Engineer: How does a nanobody cover the greasy side chains of a mostly helical surface while accommodating the charges among them? Our target is a thioredoxin family protein from Bacillales.

Target sequence: MNEWTKEQFLKRLEKGDSGTLYLYTPLCGTCKVAGKMVEVLHEMFPKLSMGKADVNYLPDLAGKFQIESVPCLLLFKNGEVIEKIYAFYSVPFLYEKLTSL

Starting nanobody: QVQLQESGGGLVQAGGSLRLSCTTSGRLFGGGLLSWFRQAPGEEREFVGAIIVSSGKTYYADSVKGRFTISRDNAKNTFYLQMNSLKTEDTAVYYCAAFELDGSLYFEDANEYWGQGTQVTVSS

Predicted complex (target, then binder):
């Protein structure tokens, strides 16, 4: 799953893409497992636009979307952020969320 | 630890059917996902389908939807991929996988397990 810059993410929204942005930090203890869950989902949804980013390099975006903690999964549909997920629970839970995109 | 072994691969004519089996051993937690993937020579690995251990719900890639079915045998620790209406494009090594991924604080539960693969060849 590719690392995205702010500009790369915003361009995908401008194009009307659907997918996810996985937000993490290197020092986040729970982000390793959460990131692995999203990597599994990436293999299961090849048509979705899915990327990741270290939120430390995205302060403007964190403010704009009111990102309160990591791990965080932003869901976007047709160029609009429609959901923020902080509690990942399980791969099946996230799978069901992504099927609606 | 979970161990996986595929069986049932072989040569089949286009339009035919084949059933793959994946025997699981060891303990799976209730949040587990059992999956089939495939990889053709020179291609990236492709998701085929999955079954959720706890609910029995199944999911399929668009390329196989309506032709492939995943099921489980509760008594045999085995799950299956029934492949119908096979096409030459379905030729690949098929892998079963188990994902025990929980977003809780238990990092030791973040494991993935893969079988060795079984060859499926669909001839025209």

Analyst: Structures and outcomes here are computed, so each verdict rests on a prediction, not an assay. Numbering runs sequentially along each chain, not by an antibody scheme. Each step is compared with the reference, the best design so far.

Engineer: Does the nanobody bind better with D102→L and F107→H?

Analyst: No, it is predicted to bind worse. Its CDR3 trades an acid for a hydrophobic side chain, and a phenyl ring for a more polar one. Neither this variant nor the start is placed reliably on the target, so contacts cannot explain the result.

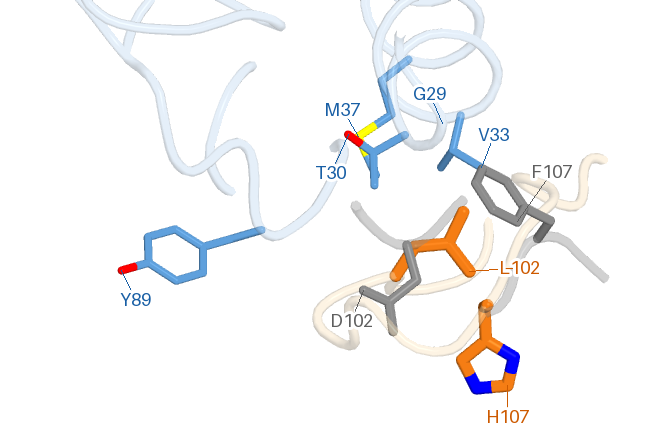
D102→L and F107→H near target V33, M37 and Y89, with old side chains gray, new ones orange and target residues blue. Each close-up shows one of several predicted models, with close polar atoms joined by dashes; the text goes by what most predictions agree on, which may be fewer bonds.

Engineer: Is F99→L favourable or unfavourable for binding?

Analyst: Unfavourable, in the prediction. This CDR3 position stays hydrophobic but loses its ring, and the binding geometry remains uncertain.

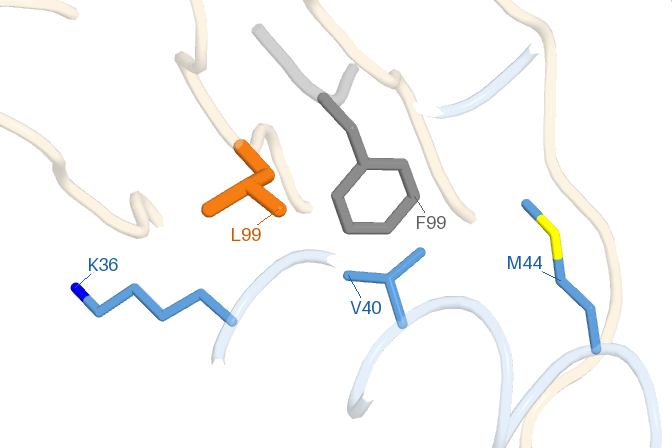
F99→L near target K36, V40 and M44.

Engineer: How does F99→M fare against the reference?

Analyst: It is predicted to fare worse. Flexible methionine fails to replace phenylalanine too, which may reflect a preference for the ring, though there are no dependable contacts to confirm that.

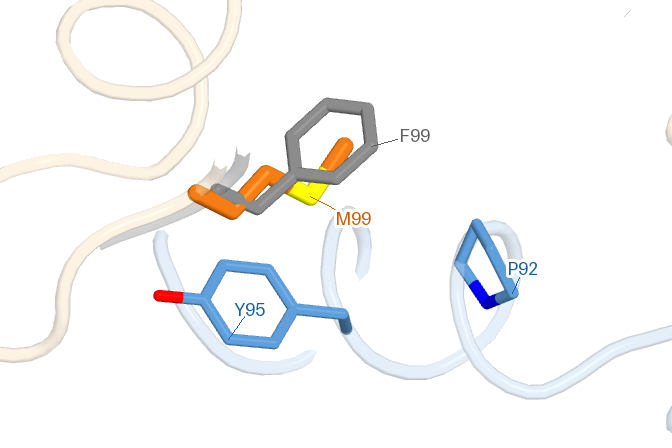
F99→M near target P92 and Y95, with the old binder laid onto the new pose.

Engineer: Does L33→I give the target a stronger partner?

Analyst: No, a weaker one, as modelled. The substitution moves a branch closer to the CDR1 backbone, and the placement stays unresolved.

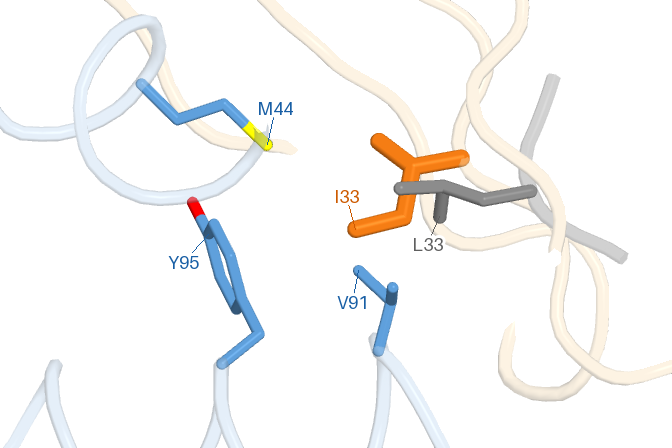
L33→I near target M44, V91 and Y95.

Engineer: Would D102→Q with F107→Y disrupt binding?

Analyst: Yes, predicted binding suffers. CDR3 loses a charge and gains a ring hydroxyl, but there is no trustworthy pose, and neither change is tested alone.

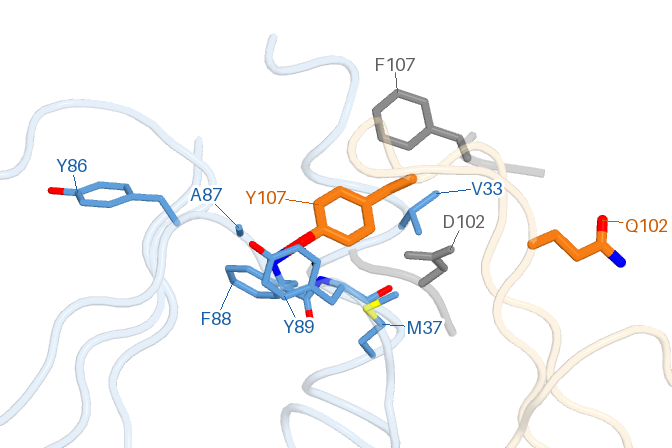
D102→Q and F107→Y near target V33, M37 and Y89, with the old binder laid onto the new pose.

Engineer: Does the E112→Q variant hold on as well as the reference?

Analyst: No, it is expected to hold on less well. A CDR3 acid becomes a neutral amide of similar size, with no settled interface to show why that matters.

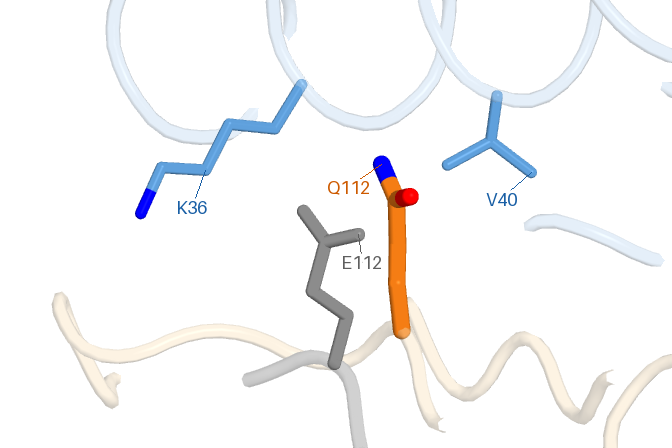
E112→Q near target K36 and V40.

Engineer: Is binding better with G103→D?

Analyst: No, it is computed to be worse. Aspartate adds charge and restricts the CDR3 backbone, but the pose is too uncertain to implicate either effect.

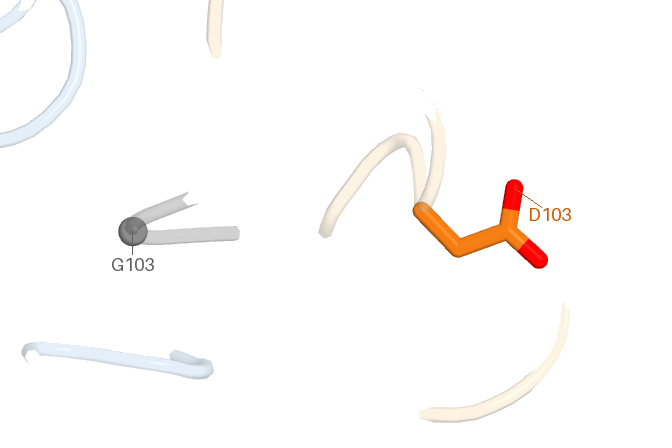
G103→D, with the old binder laid onto the new pose and no target residue close enough to draw.

Engineer: Is G31→W with I52→F favourable or unfavourable?

Analyst: The prediction is unfavourable. These substitutions add aromatic bulk to CDR1 and CDR2 respectively, without establishing a clear way to sit on the target.

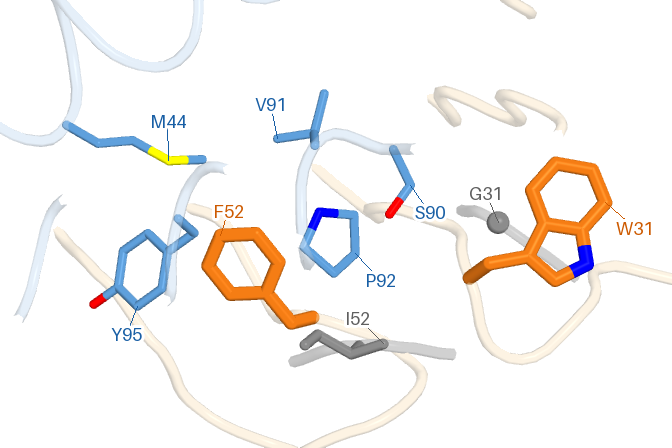
G31→W and I52→F near target M44, P92 and Y95.

Engineer: How do F99→L and F107→Y fare together?

Analyst: Worse, as modelled. Both CDR3 substitutions appear in earlier losing variants, and pairing them leaves the contacts undefined.

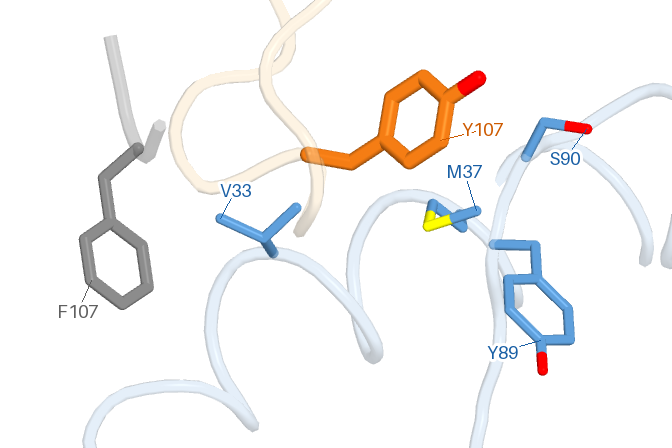
F107→Y near target V33, M37 and Y89, with the old binder laid onto the new pose.

Engineer: Does I52→K make a stronger partner?

Analyst: No, a weaker one is predicted. A positive charge replaces a hydrophobic CDR2 side chain, again without a reliable placement. The starting nanobody is still the reference.

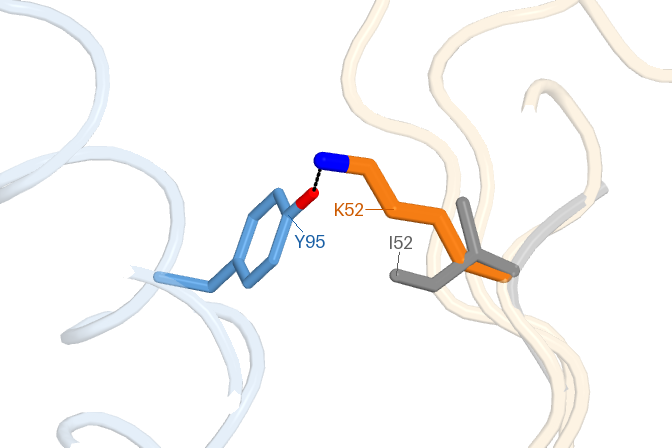
I52→K near target Y95, with the old binder laid onto the new pose.

Engineer: Would A110→I disrupt binding?

Analyst: No, predicted binding looks undisturbed. Where alanine has no assignable contacts, isoleucine in CDR3 rests against target V33, K36 and M37. Those contacts bring no clear gain, so the substitution is not kept.

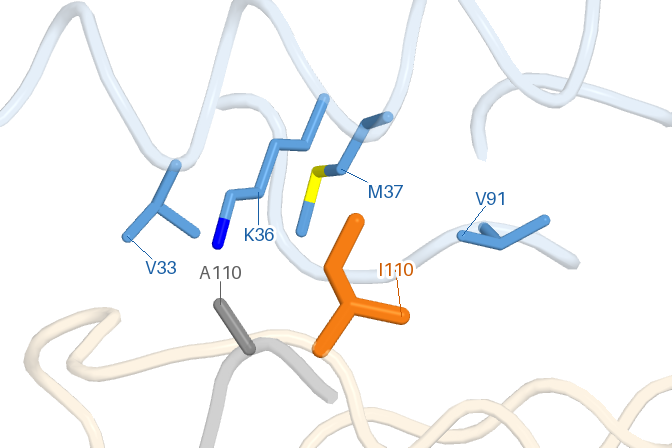
A110→I near target V33, K36, M37 and V91.

Engineer: Does the A110→L variant hold on as well as the reference?

Analyst: Yes, and far better in the prediction, so it becomes the reference. The nanobody now has a defined pose, with L110 against target K36, M37 and V91. Leucine plausibly fills a nonpolar patch, partly formed by the lysine's hydrocarbon stem, that alanine is too short to cover. Isoleucine is the same size but does not pack against V91, which suggests that shape matters as well as greasiness.

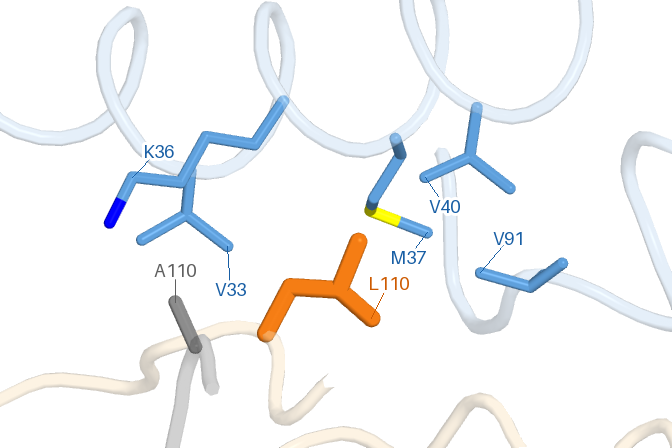
A110→L near target K36, M37, V40 and V91.

Engineer: Does the nanobody bind better with L110→Q?

Analyst: No, predicted binding is far worse. Leucine's packing against target K36, M37 and V91 gives way to an uncertain pose. Glutamine has the length, but its polar amide probably suits this patch poorly. Leucine stays.

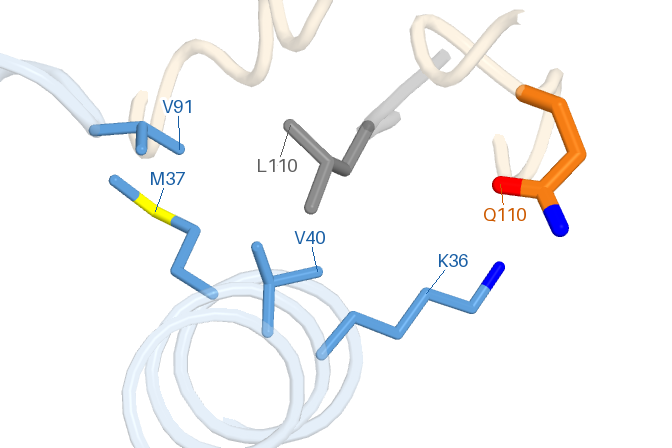
L110→Q near target K36, M37 and V91, with the variant laid onto the earlier design's pose.

Engineer: On this reference, is F99→M favourable or unfavourable?

Analyst: Strongly unfavourable, as computed. Phenylalanine lies against target V40, M44 and V91, while methionine keeps only V40. Binder L33 also loses its packing with target P92, and binder Y59 its hydrogen bond to target E96. The broad, rigid ring may therefore help seat the neighbouring loops, and it is retained.

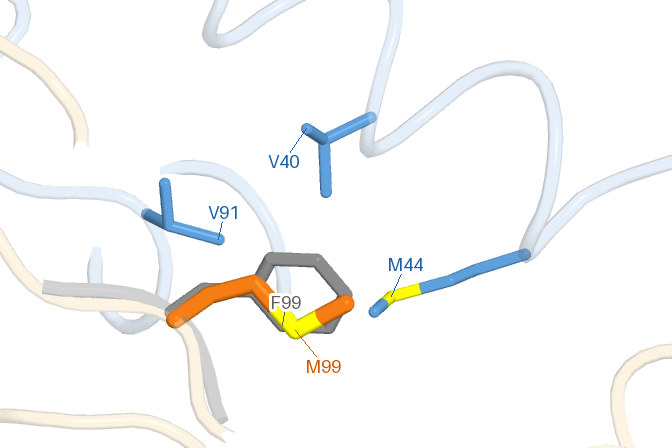
F99→M near target V40, M44 and V91.

Engineer: Does L101→R with L110→W give the target a stronger partner?

Analyst: No, a far weaker one is predicted. In CDR3, L101 contacts target M37, whereas arginine finds no lasting partner. Tryptophan keeps the contacts of L110 and adds target V40, but the salt bridge from binder D109 to target K36 disappears. Lost packing or crowding could be responsible; this step cannot separate them, and neither substitution is kept.

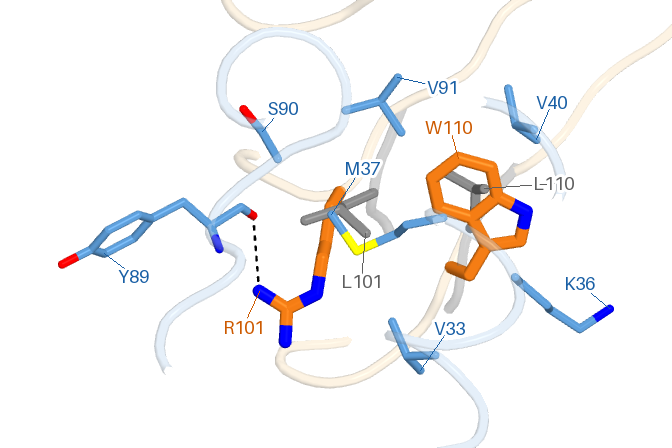
L101→R and L110→W near target K36, M37, V40 and V91.

Engineer: Would G31→N with L33→M disrupt binding?

Analyst: No, the pair enhances predicted binding, and both enter the reference. In CDR1, glycine only grazes target P92, and asparagine brushes S90 and P92. Methionine meets the same target residues as leucine: M44, V91, P92 and Y95. Meanwhile, binder F99 stops packing against target V91. Methionine's flexibility might improve the fit, but the contacts do not explain the gain, and neither substitution can take sole credit.

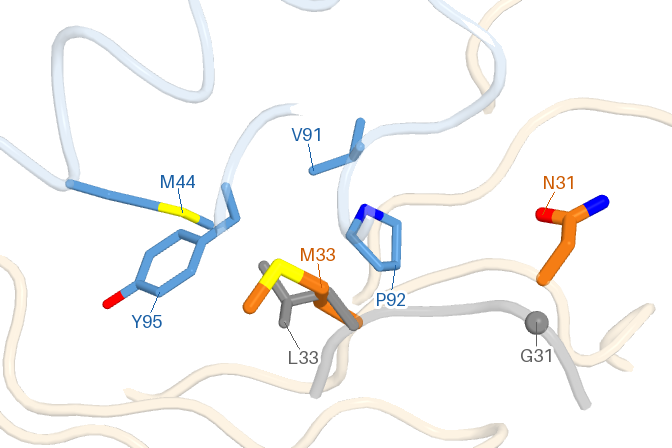
G31→N and L33→M near target M44, V91, P92 and Y95.

Engineer: Does the D109→E variant hold on as well as before?

Analyst: Yes, about as well, in the prediction. Aspartate in CDR3 forms a salt bridge with target K36, while the longer glutamate only skims V33 and K36. Binder L110 also loses its packing with target V91. The contacts leave unexplained why these losses cost so little. The reference keeps aspartate.

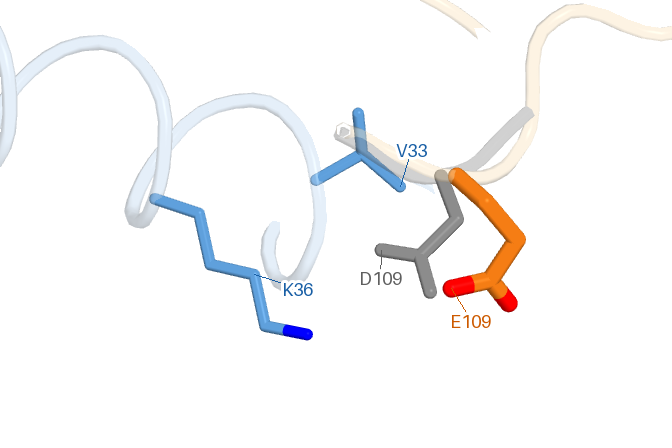
D109→E near target V33 and K36.

Engineer: Which design is best overall?

Analyst: The one carrying G31→N, L33→M and A110→L. It is predicted to bind far better than the start, with a confidently modelled interface.

Its sequence: QVQLQESGGGLVQAGGSLRLSCTTSGRLFGNGMLSWFRQAPGEEREFVGAIIVSSGKTYYADSVKGRFTISRDNAKNTFYLQMNSLKTEDTAVYYCAAFELDGSLYFEDLNEYWGQGTQVTVSS

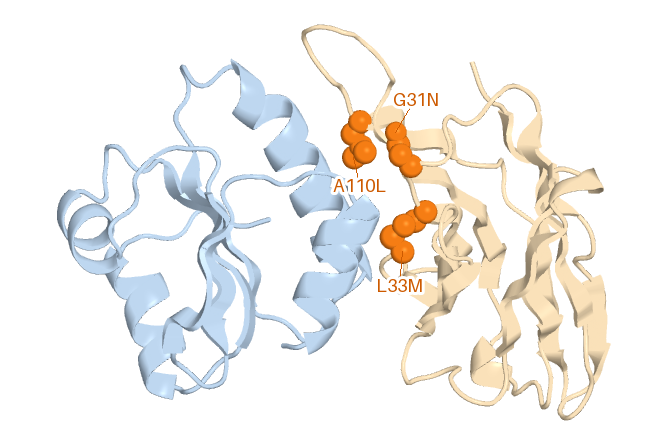
The final complex, with the target pale blue, the binder pale orange and side chains that differ from the start as orange spheres.

Engineer: What does this target want from a binder?

Analyst: The predictions favour well-fitted hydrophobic side chains against its helices. In CDR3, that means leucine at 110 on target K36, M37 and V91, phenylalanine at 99 on V40 and M44, and leucine at 101 on M37. Binder M33, favoured together with N31, covers target M44, V91, P92 and Y95.

CDR2 and the framework extend the modelled interface. Binder I52 meets target P92 and E96, while binder Y59 lies against target Y95 and T99 and hydrogen-bonds to E96. Binder F37 and F47 both reach target M44. Salt bridges pair binder R45, D62 and D109 with target E43, K47 and K36 respectively, although no step tests the framework positions and the D109 bridge appears dispensable.

The predictions favour avoiding alanine or polar glutamine at binder position 110, where even isoleucine falls short of leucine. They also argue against replacing the ring at 99 with leucine or methionine, and against combining arginine at 101 with tryptophan at 110. Hydrophobic character alone seems insufficient here: the side chain's shape must fit as well.